The target is thioredoxin from Oscillatoriales.

Target sequence: MTANPIDLTTESFKSEVIESTDPVLVDFFAPWCGPCRVMNPLVATIAQDYAGVLKVAKLNVDDAPAIASQYKITAIPSLLVFRNGEVIEHLPGLISQAKLKERLQSLGLAPTALV

Starting antibody Fv, with heavy (H:) and light (L:) chains each numbered sequentially: VH: EVKLHQSGAELVNPGASVKISCKAPGYTLTDHFIEWVKQRPGHGLEWIGEIFLGIEVTNYNEKFKDKATFTADTSSNTAYMQLSSLTSDDSAVYYCAKERYDYWGQGTTVTVSS VL: DIELTQSPSSMYASLGERVTITCKASQDVSGYINWFQQKPGKSPKTLIYHGDQLADGVPSRFSGSGSGQDYSLIISSLEFEDMGIYYCLQLEELPYTFGGGTKLELK

Predicted starting complex, target first:
Amino acid sequence: MTANPIDLTTESFKSEVIESTDPVLVDFFAPWCGPCRVMNPLVATIAQDYAGVLKVAKLNVDDAPAIASQYKITAIPSLLVFRNGEVIEHLPGLISQAKLKERLQSLGLAPTALV
Amino acid sequence: EVKLHQSGAELVNPGASVKISCKAPGYTLTDHFIEWVKQRPGHGLEWIGEIFLGIEVTNYNEKFKDKATFTADTSSNTAYMQLSSLTSDDSAVYYCAKERYDYWGQGTTVTVSS
Amino acid sequence: DIELTQSPSSMYASLGERVTITCKASQDVSGYINWFQQKPGKSPKTLIYHGDQLADGVPSRFSGSGSGQDYSLIISSLEFEDMGIYYCLQLEELPYTFGGGTKLELK
Repeated sequence: MTANPIDLTTESFKSEVIESTDPVLVDFFAPWCGPCRVMNPLVATIAQDYAGVLKVAKLNVDDAPAIASQYKITAIPSLLVFRNGEVIEHLPGLISQAKLKERLQSLGLAPTALV
Repeated sequence: EVKLHQSGAELVNPGASVKISCKAPGYTLTDHFIEWVKQRPGHGLEWIGEIFLGIEVTNYNEKFKDKATFTADTSSNTAYMQLSSLTSDDSAVYYCAKERYDYWGQGTTVTVSS
Repeated sequence: DIELTQSPSSMYASLGERVTITCKASQDVSGYINWFQQKPGKSPKTLIYHGDQLADGVPSRFSGSGSGQDYSLIISSLEFEDMGIYYCLQLEELPYTFGGGTKLELK
């Protein structure tokens, strides 16, 4: 089982995010974005720590502008949490690992490897 | 017009060190990488590396890892590059640029005499 | 490291002529190519970012195109002020790398 973030396309967004039976954390980013590049290790760590309970995915807004527009992404990075095809959390901007884990806990999500 | 402002030209002896500054008056740099670039006549442009000012995350071109050191002063919105153990090969114009390279500094000429 | 090869290394062109400068990457860079102009004694000035996005204040006679490994900078009608050296830069992966430059001189 891979614990790496899933690379989304416009074509895979529906099946991987909207139709997912697990909650999905989506990182809206672009390669040119400095704060996004700083956040990459955090997103990778979350994918590993929450494997099996949270799907972690990344969407390059340059490759999928229609999806970014649909979810009103006006700044990057932005983390969105989806459950049952609906956005249940929107975290704009650079965020610490501790703060992100705190927000996930408030949504009822806990790391799999620590318990 | 937003410009990055670099410190002035340096004339130095071999083996010395220099520290070049880069700042943008009226523009916040703490949420961006600042890029450092070397230009020598006949050698084109070389990426030295970058620093993210807010939390001082650095990435160095392996070629310059033992030559350049990046630091920042977030209170003054300033990035620094120190070049150590200078030789004639380090004589060049050094530029800073904002990430995506949409703004460039005016350049700092370093001349290593011997 | 991604190697960028610019062509030509130098050229002469007449005022009003259409000029095309190419940049070939050693691997796919997904459009993460910037183009910039440098005049003697001056810092670089970015013309195009992300393959085809014109930078603020740059005349519309400049354009960029390409995909994958092959990119071009186009000057639709050369003006005297366009003389200088043109560089491409890839921003797809570290270390960032520059093309060797194309010197554009008036015929």

Every structure here is a computed model, and every binding outcome is a prediction rather than a measurement.

## Variant 1

What do H:F33Y and L:Y96D do to the starting design? They are predicted to weaken binding. H:Phe33 lies against the target's Gly34, Arg37 and Val38, and L:Tyr96 hydrogen-bonds to Arg37. Aspartate might seem a natural partner for arginine, but it sacrifices the ring and its reach. The variant has no reliable pose, so its contacts are unknown.

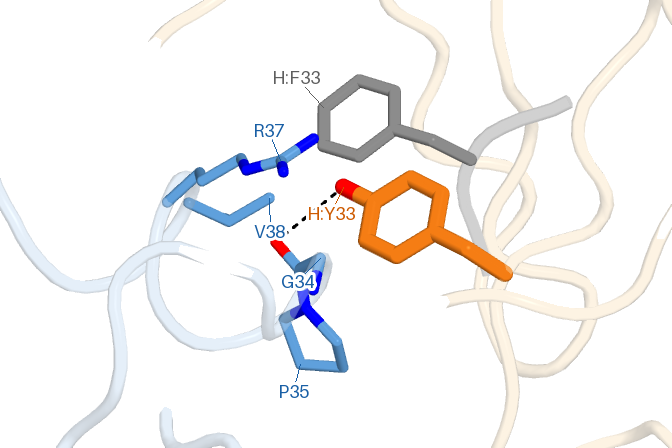
H:F33Y, old side chain in gray and new in orange, with target Gly34, Pro35, Arg37 and Val38 in blue. Here and below, any dashes link polar atoms that lie close in one sampled model; only those that persist from model to model count as bonds in the text.

## Variant 2

How do H:F33L, H:E50W, H:R100N and L:Y32E fare? The calculation disfavors them and finds no convincing pose. The changes remove H:Glu50's salt bridge with Arg37 and shorten H:Arg100, which rests on the target's Trp32. They also replace L:Tyr32, which touches Pro31 and hydrogen-bonds to Asn60 and Asp62, with an acid that could repel Asp62.

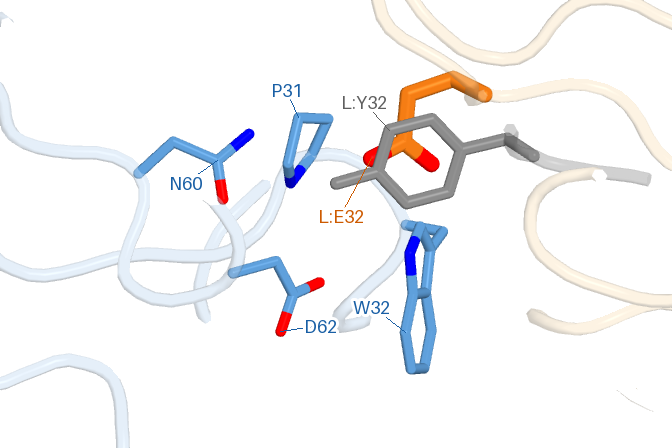
L:Y32E with target Pro31, Trp32, Asn60 and Asp62.

## Variant 3

What about H:I55L with L:L94F? This pair is less likely to bind, by the model. H:Ile55 only grazes Val38, and L:Leu94 only grazes Arg37. With the new pose uncertain, such faint contacts do not explain the result.

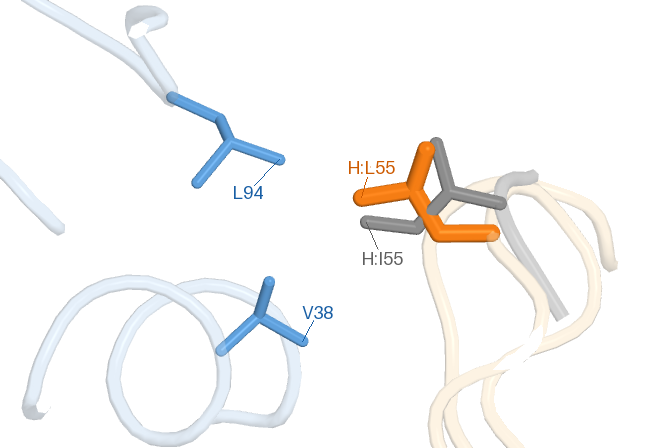
H:I55L with target Val38 and Leu94.

## Variant 4

What follows from H:D31M, H:R100G, L:Y32M and L:Y96W? They are expected to reduce affinity. H:Asp31 merely brushes Pro35, but glycine leaves no side chain at H:100 to cover Trp32, and both tyrosines give up their hydrogen-bonding hydroxyls. No dependable pose shows which change matters.

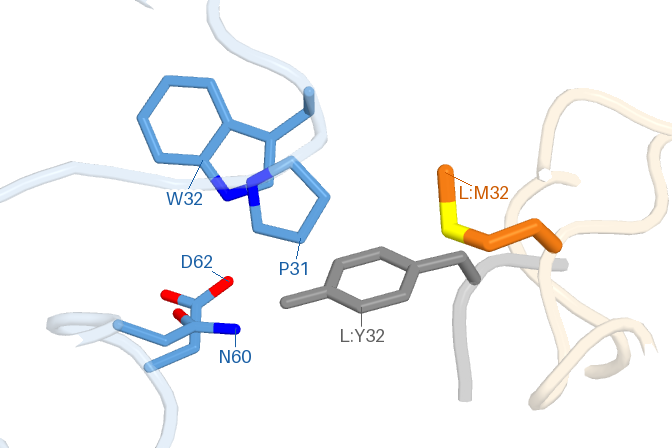
L:Y32M with target Pro31, Trp32, Asn60 and Asp62.

## Variant 5

How does the complex respond to H:F52V and H:R100I? They are predicted to destabilize it. H:Phe52 spans a largely nonpolar patch of Gly34, Pro35, Val38 and the target's Leu94. Valine is probably too small to do the same, and isoleucine may not reach Trp32, though the variant cannot be placed reliably.

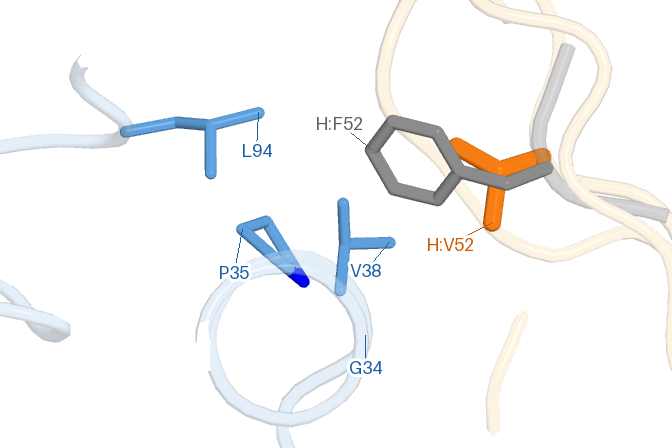
H:F52V overlaid on the earlier pose, with target Gly34, Pro35, Val38 and Leu94.

## Variant 6

What happens with the conservative H:V57L and H:R100K? Binding is predicted to weaken, and the pose becomes uncertain. H:Val57 hardly reaches Val38. Lysine keeps arginine's charge but lacks its flat guanidinium group, so shape may matter more than charge beside Trp32.

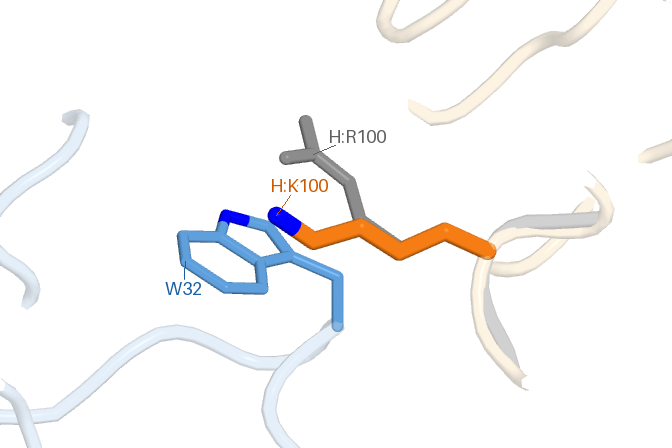
H:R100K overlaid on the earlier pose, with target Trp32.

## Variant 7

And H:I34V with H:I55L? The calculation favors this pair, which becomes the current lead. H:34 has no lasting target contact in either form, while H:Leu55 keeps the light touch on Val38 and also brushes the target's Leu94. That small difference explains little. H:I55L also appeared in variant 3, so either L:L94F hurt there or H:I34V helps here.

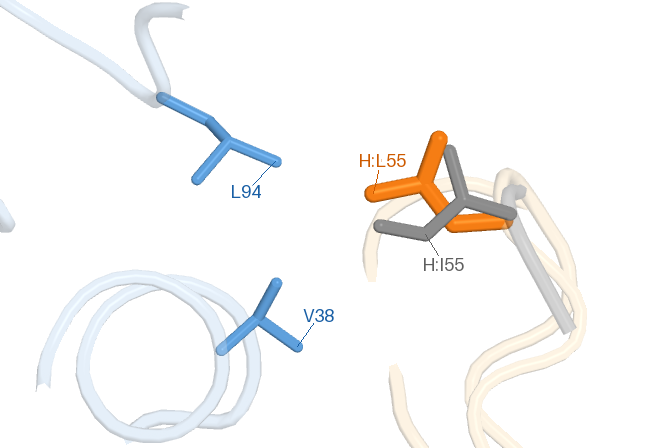
H:I55L with target Val38 and Leu94.

## Variant 8

Where do H:F33W and H:R100K take the current lead? The variant is much less likely to bind, by the model, and has no trustworthy pose. Tryptophan may be too bulky for phenylalanine's place against Gly34, Arg37 and Val38, but lysine at H:100, also present in variant 6, could be responsible.

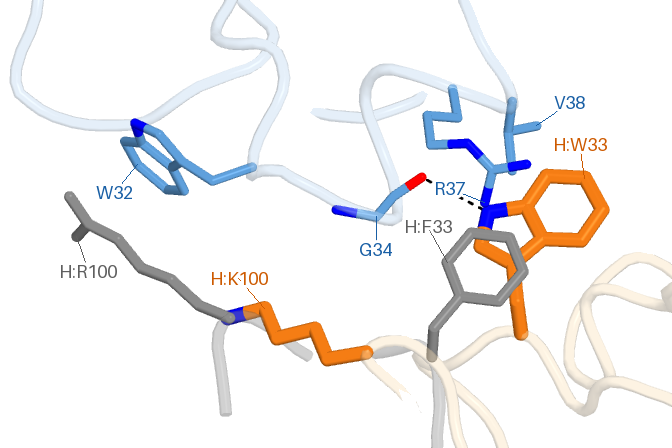
H:F33W and H:R100K with target Trp32, Gly34, Arg37 and Val38.

## Variant 9

What comes of H:F33V, H:E50A, H:F52W and H:E99N? They are expected to reduce affinity sharply, and no clear pose emerges. Both phenylalanines over Val38 change size, the salt bridge to Arg37 goes, and H:Glu99, which hydrogen-bonds to Gly34's backbone, is shortened. Too much of the heavy chain's grip probably changes at once.

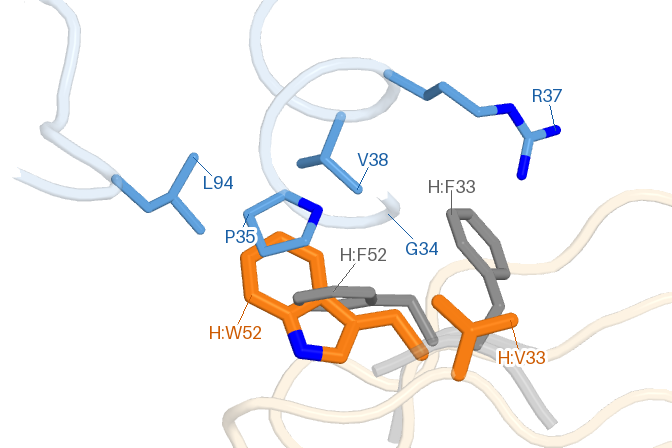
H:F52W and H:F33V overlaid on the earlier pose, with target Gly34, Pro35, Arg37, Val38 and Leu94.

## Variant 10

How do H:R100F, L:G31K, L:Y32M and L:Y96W compare? They are predicted to strengthen binding, and all four enter the current lead. H:Phe100 extends arginine's contact with Trp32 to Cys33 and Gly34. L:Met32 trades tyrosine's contacts with Pro31, Asn60 and Asp62 for Trp32, and L:His50 switches from Asp62 to Trp32. L:Trp96 lies against Arg37, which tyrosine only grazed in the previous lead, while L:31 remains without steady contact.

H:Phe52's packing with Gly34 and H:Glu99's hydrogen bond are lost, so enclosing Trp32 apparently outweighs several old interactions. Variant 4 shared L:Y32M and L:Y96W, which hints that H:Phe100 matters, although other differences prevent isolating it.

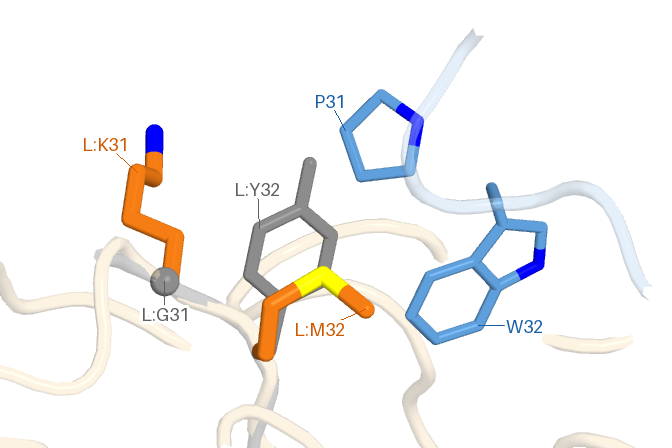
L:Y32M and L:G31K with target Pro31 and Trp32, the old binder overlaid on the new pose.

## Variant 11

What is the effect of H:T28D and H:F100G? They are predicted to destabilize the complex greatly, leaving its pose unresolved. H:Thr28 has no stable target contact, so the likelier cause is removing the ring that covers Trp32, Cys33 and Gly34.

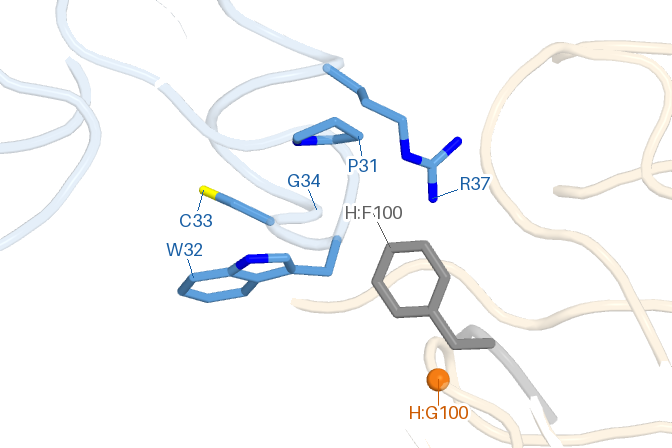
H:F100G with target Pro31, Trp32, Cys33, Gly34 and Arg37.

## Variant 12

What do H:D31W and L:Q53K bring? They are expected to enhance affinity, and both join the current lead. Where aspartate skimmed Pro35, H:Trp31 settles against the target's Leu94, plausibly burying more nonpolar surface. L:53 has no persistent contact before or after, though an indirect contribution remains possible.

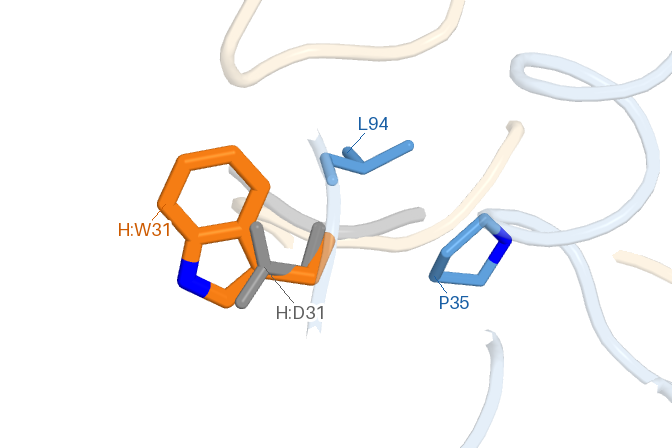
H:D31W with target Pro35 and Leu94.

## Variant 13

How does the model judge H:V57F, H:E99Y, L:H50L and L:L91W? It strongly disfavors them and yields no firm pose. H:Val57 and H:Glu99 only brush Val38 and Gly34 respectively, but L:His50 and L:Leu91 both flank Trp32. Leucine cannot keep histidine's hydrogen bond to that residue, and the added rings may crowd the interface.

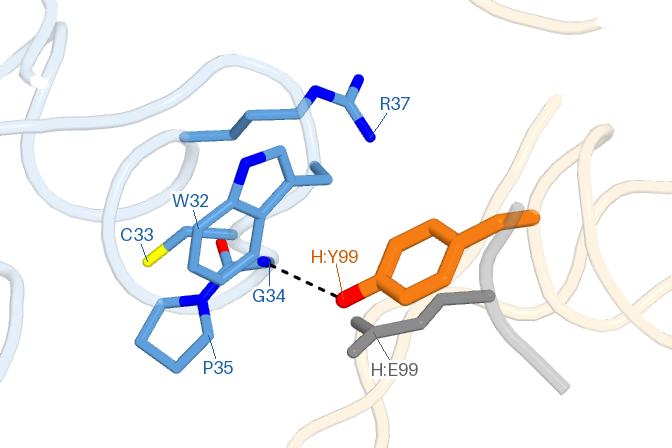
H:E99Y with target Trp32, Cys33, Gly34, Pro35 and Arg37.

## Variant 14

What about H:N59W and the framework mutation L:Y49M? Binding is predicted to weaken greatly. H:Asn59 just reaches Arg37, and L:Tyr49 just reaches Trp32. These marginal contacts do not account for so large a drop, and the new pose is too uncertain to help.

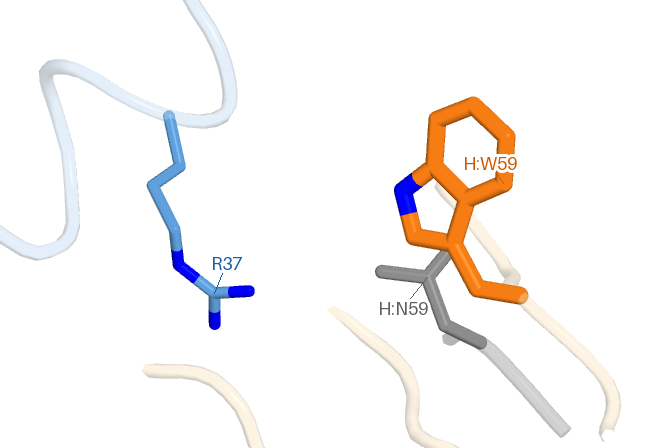
H:N59W with target Arg37.

## Variant 15

What changes with L:N34V and L:G51A? The variant is more likely to bind, by the model, and becomes the current lead. L:Val34 nestles against Trp32, which asparagine scarcely met, and L:Tyr49 closes in too, although L:His50 loses its hydrogen bond. A more nonpolar lining plausibly suits the indole ring. L:51 makes no regular target contact, but alanine could steady its loop.

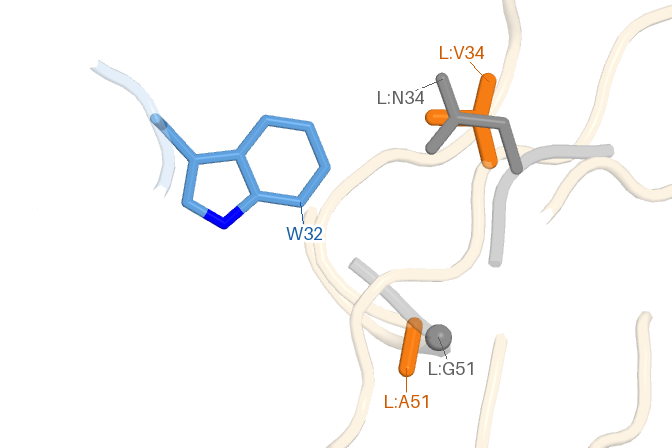
L:N34V and L:G51A with target Trp32.

## Variant 16

How do H:F52W, H:F100L, L:I33L and L:L91S perform? A steep fall in affinity is expected, with no credible pose. H:Phe100 now spans Trp32, Cys33, Gly34 and Arg37, and L:Leu91 also supports Trp32, so shrinking both probably loosens the pocket. Tryptophan may also fit poorly over Pro35, Val38 and the target's Leu94. L:Ile33 only grazes Trp32.

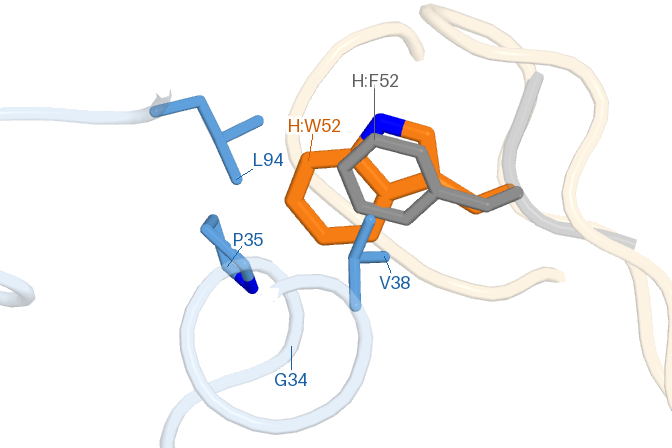
H:F52W overlaid on the earlier pose, with target Gly34, Pro35, Val38 and Leu94.

## Variant 17

What results from L:H50S and L:L91I? The calculation heavily disfavors them. Both new side chains still meet Trp32, yet H:Phe100 loses its packing with Gly34 and Arg37. Reshaping the pocket may shift how the target sits, at a cost elsewhere in the interface.

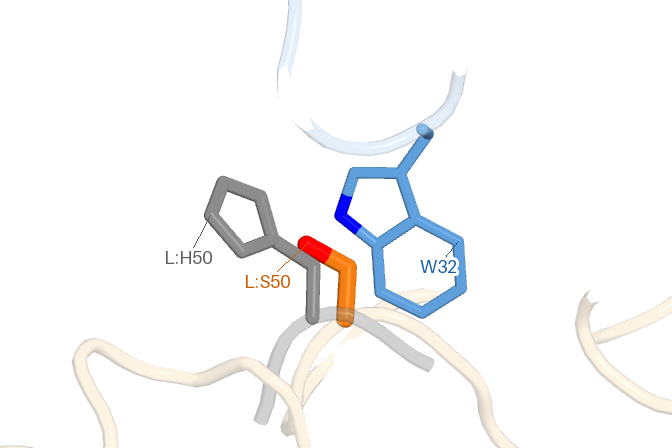
L:H50S with target Trp32.

## Variant 18

And L:M32K with L:Y49F? They are predicted to destabilize the complex substantially. Methionine lay against Pro31 and Trp32, whereas lysine only skims Pro31, perhaps because its charge prefers solvent. L:Phe49 loosens from Trp32, and H:Phe100 from Gly34. L:His50 regains its hydrogen bond to Trp32, evidently without compensating.

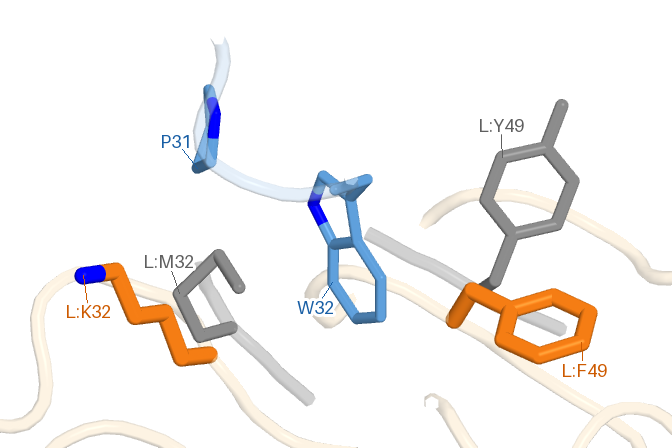
L:M32K and L:Y49F with target Pro31 and Trp32.

## What this target wants

Variant 15 is the best design overall, with a confidently modeled interface and much stronger predicted binding than the start. It carries H:D31W, H:I34V, H:I55L, H:R100F, L:G31K, L:Y32M, L:N34V, L:G51A, L:Q53K and L:Y96W.

Final sequence: VH: EVKLHQSGAELVNPGASVKISCKAPGYTLTWHFVEWVKQRPGHGLEWIGEIFLGLEVTNYNEKFKDKATFTADTSSNTAYMQLSSLTSDDSAVYYCAKEFYDYWGQGTTVTVSS VL: DIELTQSPSSMYASLGERVTITCKASQDVSKMIVWFQQKPGKSPKTLIYHADKLADGVPSRFSGSGSGQDYSLIISSLEFEDMGIYYCLQLEELPWTFGGGTKLELK

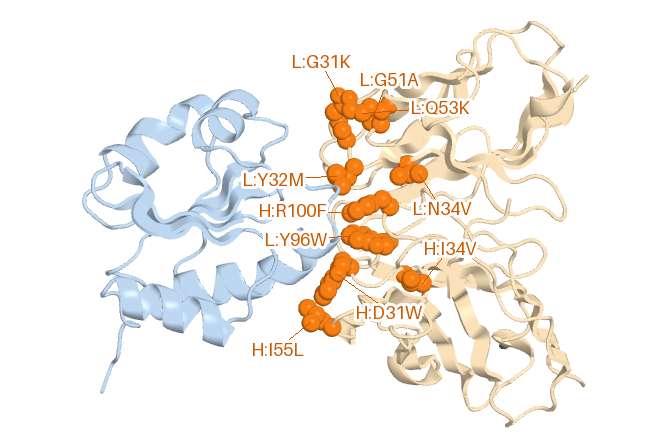
The final complex, with the target in pale blue, the binder in pale orange and side chains that differ from the start as orange spheres.

The predictions favor a close, mostly nonpolar pocket around the target's Trp32, built from H:Phe100, L:Met32, L:Val34, L:Tyr49, L:His50 and L:Leu91. Around Arg37 they favor an acid, H:Glu50, accompanied by the rings of H:Phe33, H:Phe100 and L:Trp96. The patch of Gly34, Pro35, Val38 and Leu94 suits aromatic cover, shared among H:Phe33, H:Phe52 and H:Trp31.

They disfavor variants that shrink H:100, put a charge at L:32, replace H:Glu50, resize H:Phe33 or H:Phe52, or alter L:49, L:50 or L:91, even conservatively. Since mutations always came in groups, these preferences are inferences. Across the series, snug packing around Trp32 appears to matter more than keeping any particular hydrogen bond.